# Nanobody design against a Bradymonas sediminis transposase

Target, an IS200/IS605 family transposase from Bradymonas sediminis: MSFTRLRYHIVFATKYRARWISPAVEEVLYPVLGKVINDIGGQSIRINGVEDHVHLVCALPPSLCIDDSIRAMKSQSTCAIRRHFEHLSFFKWQRGFGCFTLNPVDMRGILAYVENQKQHHRRRDELQAMWERVEAR

Starting nanobody (numbered sequentially, like the target): QVQLVQSGGGLVQAGGSLRLSCAASVRLSRILEIGWYRQAPGKQRELVADIRFGILINYADSGKGRFTISRDNAKNTVYLQMNRLKPEDTAVYYCHAISISHGLEEAWGQGTQVTVSS

Here is the predicted structure of the unmutated complex.
Amino acid sequence: MSFTRLRYHIVFATKYRARWISPAVEEVLYPVLGKVINDIGGQSIRINGVEDHVHLVCALPPSLCIDDSIRAMKSQSTCAIRRHFEHLSFFKWQRGFGCFTLNPVDMRGILAYVENQKQHHRRRDELQAMWERVEAR
Amino acid sequence: QVQLVQSGGGLVQAGGSLRLSCAASVRLSRILEIGWYRQAPGKQRELVADIRFGILINYADSGKGRFTISRDNAKNTVYLQMNRLKPEDTAVYYCHAISISHGLEEAWGQGTQVTVSS
């Protein structure tokens, strides 16, 4: 019997960086991604994203390579999106992905980062303003 | 602690080119976001370009089509190639990174002056 703790932060984006992932699309997309991760023998931990990409934090089994795992995620989610949204019959993910292994000590930080993705994009200007206030003092 | 050491910059005539470099103290694979901001006198610091998660490249409209961000993983270095420079590109340019190391760490480079004369 083998013990593994193989956890990843995975990112992939829509073709053309198109802003197709509305809140309504998320309501279908995120559950589908979670189900795919579980069905291939992984564990879905957190899913979030913005209009043109998603963040997945998950555990994956040692028996399936990363490429195949992500291909399943992309393929099944594409099918679900095209089926549920007539105006997105052409929905497609961009080729490629980001995938980062996670140490146990990094889990808290990465989960916070992923949970704040929608706010992080809005806070670009706020981070700049905070820096200016610190510098002015 | 991630450290970002910048090089490049200086004075150049309008229409010229410069390449900025930013060397990270850690492997780029440990960095979630890395890129460049700039701040002109009397203006707010603004994003110029960044690379996120190794695959998402973003450019601000002000430099779109003229600026190119790239990376060299072997040297842990990110570059900003700036072509067809204009006087309004005059600013201090800052390298910025967010890394995952014992939580999330944000780092800024020391800043590099770019001055474009007419």

All structures here were modeled, and every verdict on binding is a prediction drawn from them rather than a measurement.

## CDR2 and CDR3 against the target's strands and helices

The first variant, I55Q/S101T, was much less likely to bind than the starting nanobody, by the model. In CDR2, I55 had packed against target V11 and F97. Glutamine stayed against F97 and hydrogen bonded to its backbone, but lost V11. Position 101 in CDR3 only grazed target D106 as either residue. The swaps came together, though a polar amide on a hydrophobic patch seemed the likelier cost.

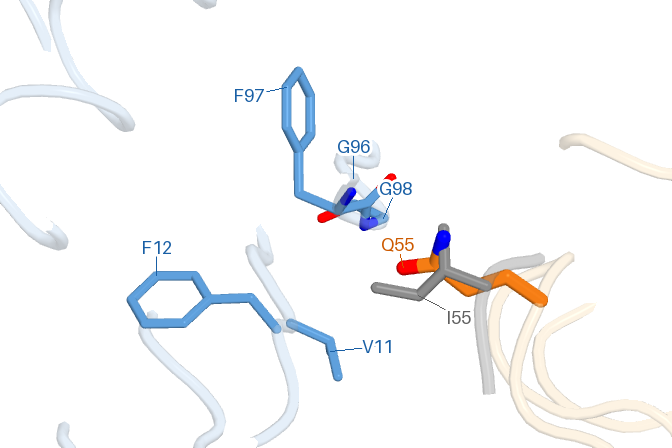
I55Q beside target V11 and F97, with the old side chain in gray, the new one in orange and target residues in blue. Each close-up shows one of several predicted models, with close polar atoms joined by dashes; the text counts only contacts that most of the models share.

L56F/L104G lowered the modeled chance of binding relative to the start. In CDR2, F56 kept the leucine's contacts with target R17 and H53 and added V11 and A13, while glycine in CDR3 gave up packing on target G109 and Y113. The pose shifted: binder L32 reached target I110, but binder F53 lost target H9, and binder H102 lost its backbone hydrogen bond to target D106. Added contacts at one position had not made a better interface overall.

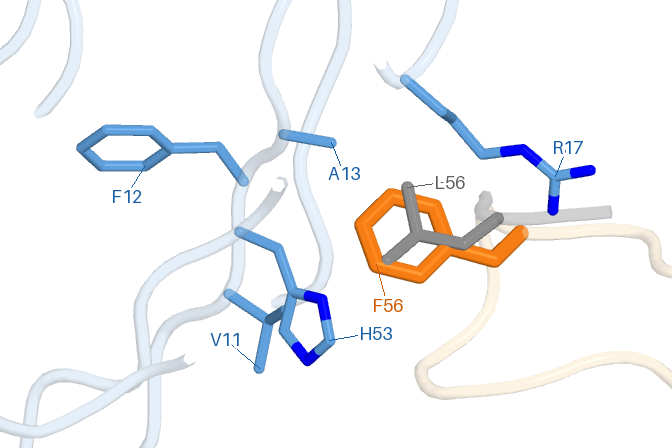
L56F with target V11, A13, R17 and H53.

With I55F/L56M, the model judged the nanobody more likely to bind, and this variant became the current lead. F55 retained target V11 and F97 and also covered F12, A13 and G98, while M56 lay against target R17 and H53 as leucine had. The broad aromatic ring plausibly filled this largely nonpolar patch better than isoleucine, although neither swap was tested alone.

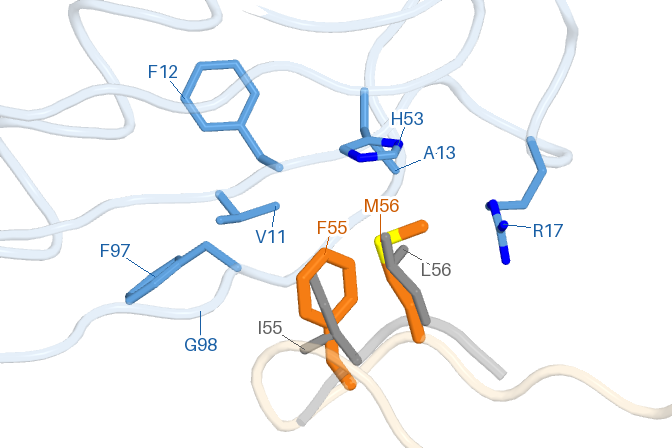
I55F/L56M among target V11, F12, A13, R17, H53, F97 and G98.

L104G by itself left the predicted likelihood of binding about the same, and the current lead stood. L104 had rested on G109 and Y113 in a target helix, whereas glycine made no lasting contact. That packing apparently contributed little.

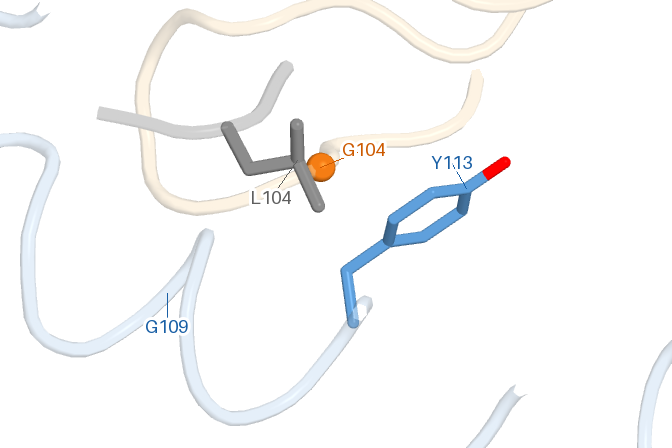
L104G near target G109 and Y113.

F55Q made binding far less likely in the model. The ring had spanned target V11, F12, A13, F97 and G98, and with glutamine the nanobody could not be placed reliably, so no new contacts could be read. This single swap supported the idea that position 55 needed a hydrophobic side chain.

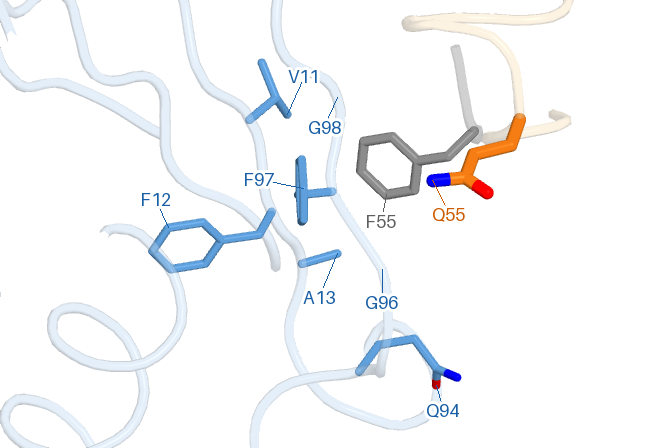
F55Q with target V11, F12, A13, F97 and G98.

## CDR1 and CDR2 around target F100

The CDR1 variant L32I/E33R was predicted to be much less likely to bind than the current lead. L32 had touched target F100, I110 and Y113, but isoleucine reached only F100. E33 had hydrogen bonded to target Y113, while arginine found no stable partner, and the pose moved. Either the branching close to the backbone or the charge reversal could have loosened the grip on Y113.

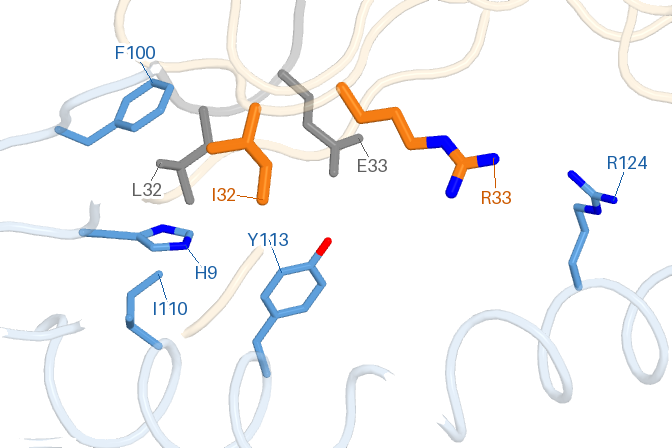
L32I/E33R near target F100, I110 and Y113.

S29N/I31V, also in CDR1, was about as likely to bind as the current lead, by the model, and was not kept. Both positions merely brushed target F100 before and after, which probably explained their tolerance of these modest swaps.

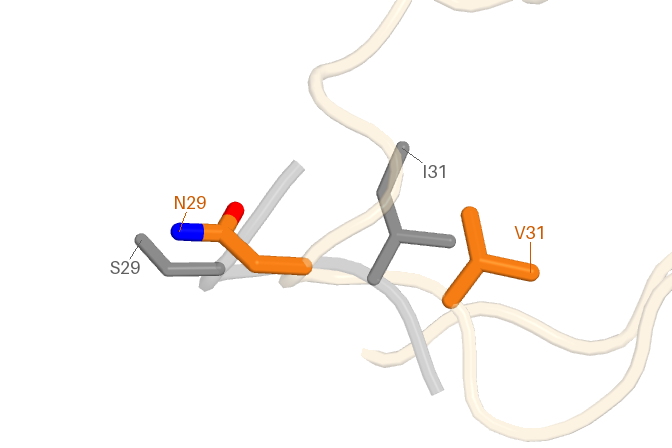
S29N/I31V, with no target residue close enough to be drawn.

The modeled chance of binding fell sharply with F53K/M56Q in CDR2. Binder F53 had sat among target H9, V11, H55, F100 and Y113, and M56 against target R17 and H53. The variant had no dependable pose. Putting a charged lysine into that aromatic cluster was probably costly, but its effect could not be separated from the glutamine's.

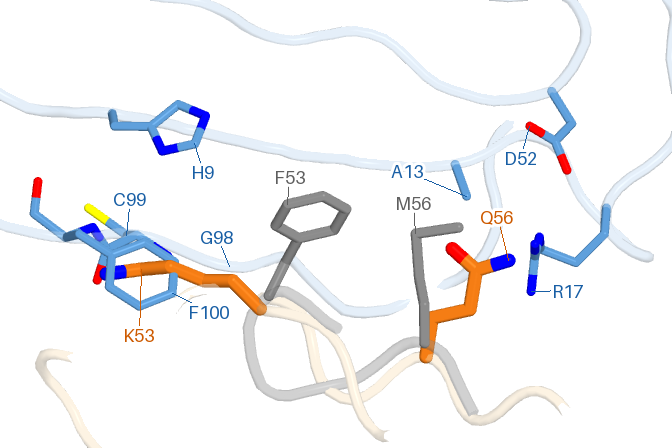
F53K/M56Q laid onto the earlier design's pose, near target H9, A13, R17 and F100.

F55L was less likely to bind, according to the model. Leucine held on to target F97 but lost V11, F12, A13 and G98. It cost less than glutamine had, suggesting that hydrophobicity met part of the need here and the ring's size and flat shape supplied the rest.

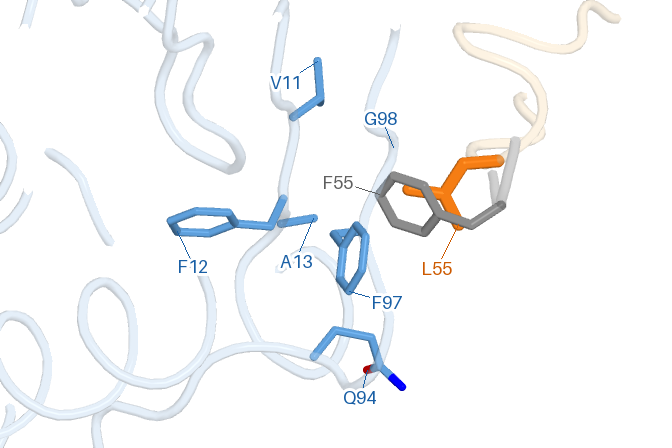
F55L with target V11, F12, A13, F97 and G98.

## The target surface near D106 and its surroundings

For E33W/I100R, the model put binding well below the current lead in likelihood. In CDR3, I100 had packed on target D106 and I110. Arginine kept both, added target F100 and L102, hydrogen bonded to the T101 backbone and formed a salt bridge with D106. However, W33 gave up the hydrogen bond to target Y113 and lay on target E126, L127 and M130 in a shifted pose. Binder Y37, I98 and L104 also met that region, while L32 and L104 left Y113. The new contacts seemingly did not compensate for leaving the original site.

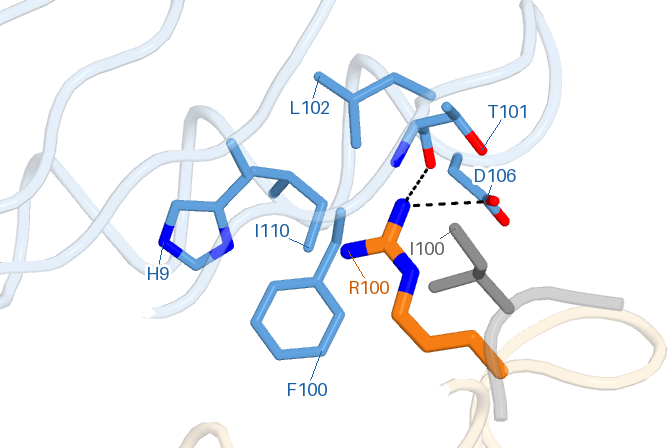
I100R with target F100, T101, L102, D106 and I110.

F55Q/G103K also came out far less likely to bind in the prediction. G103 in CDR3 had only skimmed target V105 and D106, and the variant yielded no trustworthy pose. Since F55Q alone had done the same, this said little about the lysine.

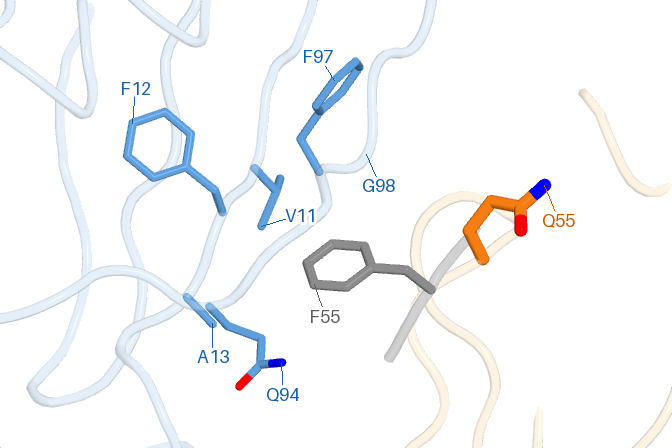
F55Q near target V11, F12, A13, F97 and G98.

N58V/I100R greatly reduced the modeled likelihood of binding. In CDR2, valine could not reproduce the hydrogen bond from N58 to target R17. R100 packed on target F100 and I110 and bonded to the T101 backbone, this time without a salt bridge to D106, and binder F53 lost target H9. Removing a polar partner from R17 was one plausible cause, but both variants carrying R100 had now fared badly.

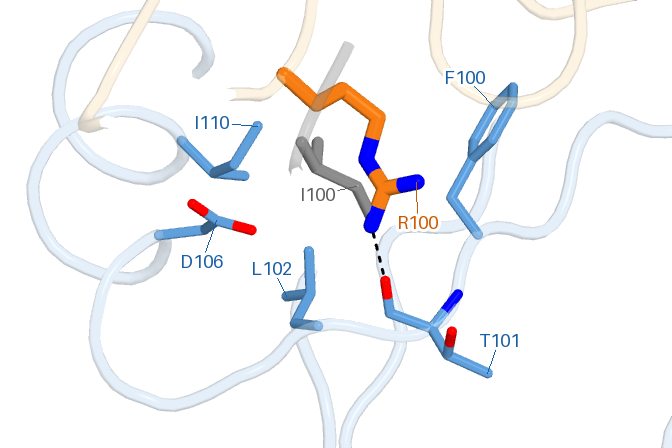
I100R beside target F100, T101, D106 and I110.

By the model, S29A/L32Q was less likely to bind than the current lead. Position 29 remained at the fringe of target F100. Q32 was barely in reach of that residue, where leucine had packed on target F100, I110 and Y113. As position 29 had already tolerated asparagine, the lost hydrophobic packing at 32 was the more probable explanation.

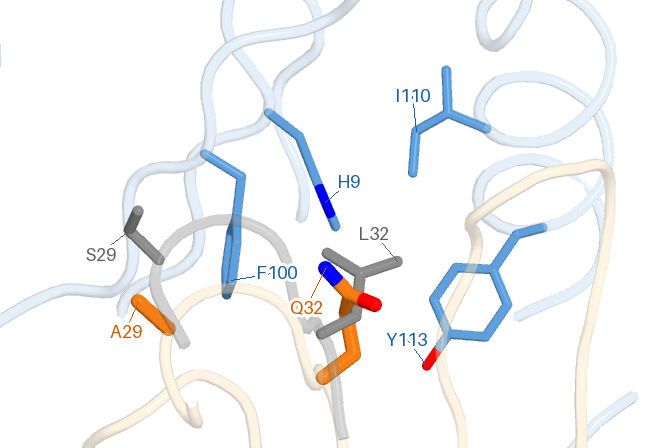
S29A/L32Q near target F100, I110 and Y113.

## Target R17 and the CDR3 loop

N58D raised the predicted chance of binding and was carried forward into the current lead. The hydrogen bond to target R17 became a salt bridge, as aspartate offered a negative charge in nearly the same shape as asparagine. That pairing likely accounted for the gain, even though the positively charged binder R52 now also lay near R17.

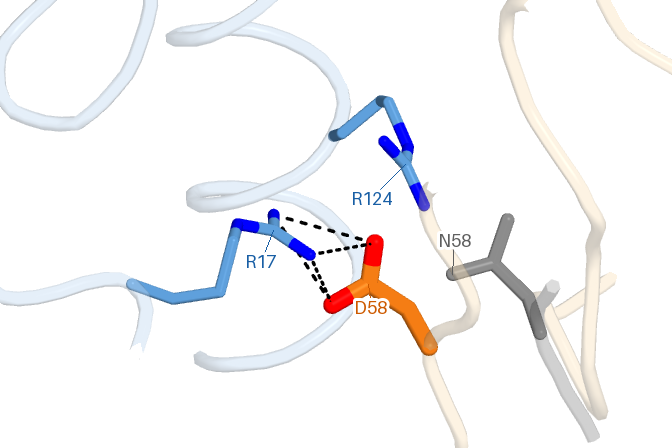
N58D with target R17 and R124.

H102S/L104G was more likely to bind still, by the model, and took over as the current lead. Neither histidine nor serine at 102 had a persistent target contact in these structures, and position 104 went from packing on target Y113 to scarcely reaching it. The contacts did not explain the gain. L104G alone had been neutral in an earlier lead, but H102S was never tested separately.

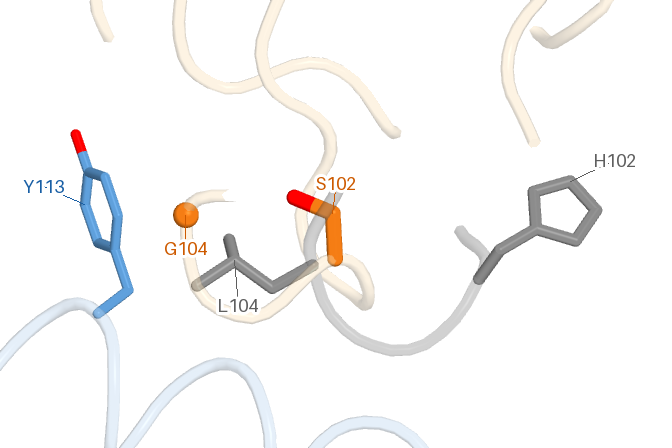
H102S/L104G near target Y113, with the old binder laid onto the new pose.

## CDR2 beside target H55 and Y113

F53I left the nanobody much less likely to bind in the model. Isoleucine kept target V11 and F100 but lost the ring's contacts with target H55 and Y113. Binder F55 also slipped off target F12 and A13, and binder L32 off target F100. New packing appeared (binder E33 on target Y113, F55 on target F100, I100 on target I110) without making up the difference. The ring at 53 appeared both to fill its own site and to help seat its neighbors.

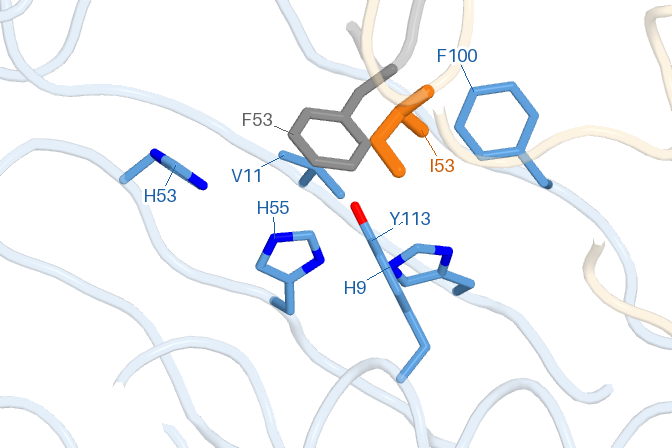
F53I among target V11, H55, F100 and Y113.

Predicted binding became far less likely with G54T/I100L. Glycine in CDR2 had hardly touched target F100, whereas threonine packed against it. At binder position 100, leucine traded target F100 and D106 for L102 and I110. The loop may have needed glycine's small size or backbone freedom, or the leucine may have fitted poorly.

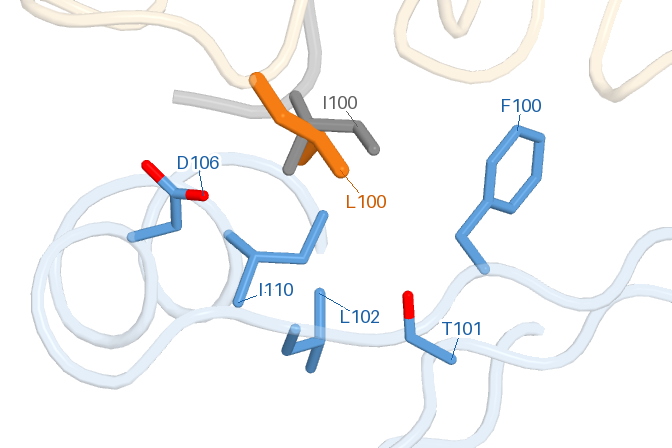
I100L with target F100, L102, D106 and I110.

R52E/G54Y was much less likely to bind than the current lead, in the model's estimate. E52 removed the like-charge pairing with target R17 and hydrogen bonded to target Y113, and Y54 packed on target F100. Yet binder L32 lost target F100, and binder F55 lost target F12 and A13. A bulky residue at 54 may have displaced these neighbors, though the charge reversal could also have contributed.

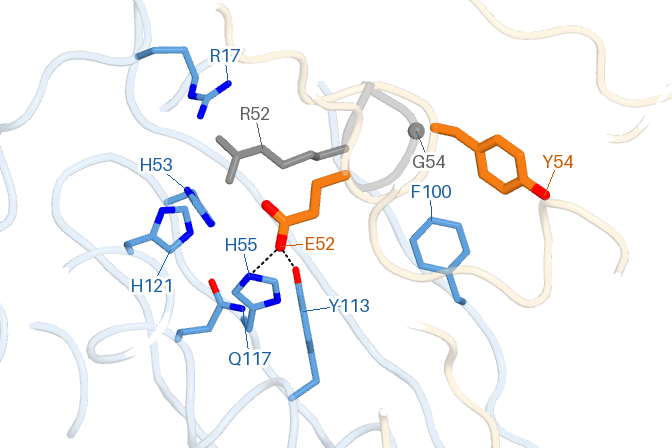
R52E/G54Y near target R17, F100 and Y113.

## What the target wants from a binder

The best design carried I55F/L56M/N58D/H102S/L104G. The model rated it far more likely to bind than the start and placed it confidently.

Its sequence: QVQLVQSGGGLVQAGGSLRLSCAASVRLSRILEIGWYRQAPGKQRELVADIRFGFMIDYADSGKGRFTISRDNAKNTVYLQMNRLKPEDTAVYYCHAISISSGGEEAWGQGTQVTVSS

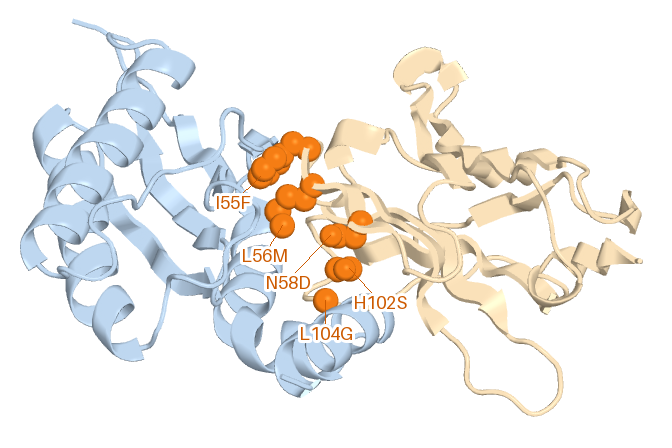
The whole final complex, with the target in pale blue, the binder in pale orange and side chains that differ from the start as orange spheres.

The predictions favored two aromatic rings in CDR2: F53 against target V11, H55, F100 and Y113, and F55 across target V11, F12, A13, F97 and G98. Next to them, they favored an acidic residue at 58 to pair with target R17, with M56 lying along target R17 and H53.

In CDR1, the favored design kept hydrophobic L32 on target F100, I110 and Y113, and acidic E33 hydrogen bonded to target Y113 and H120. Its R30 formed a salt bridge with target D106 and bonded to the T101 backbone, though that position was never varied. In CDR3, I98 packed on target Y113 and I100 on target F100 and D106, while 102 and 104 could be small.

The predictions argued against aliphatic or polar replacements for either ring. They also disfavored variants that replaced L32, E33, G54 or I100, although those swaps always came in pairs. New contacts were a poor bargain in the model when they came with lost packing around target V11, F100 and Y113.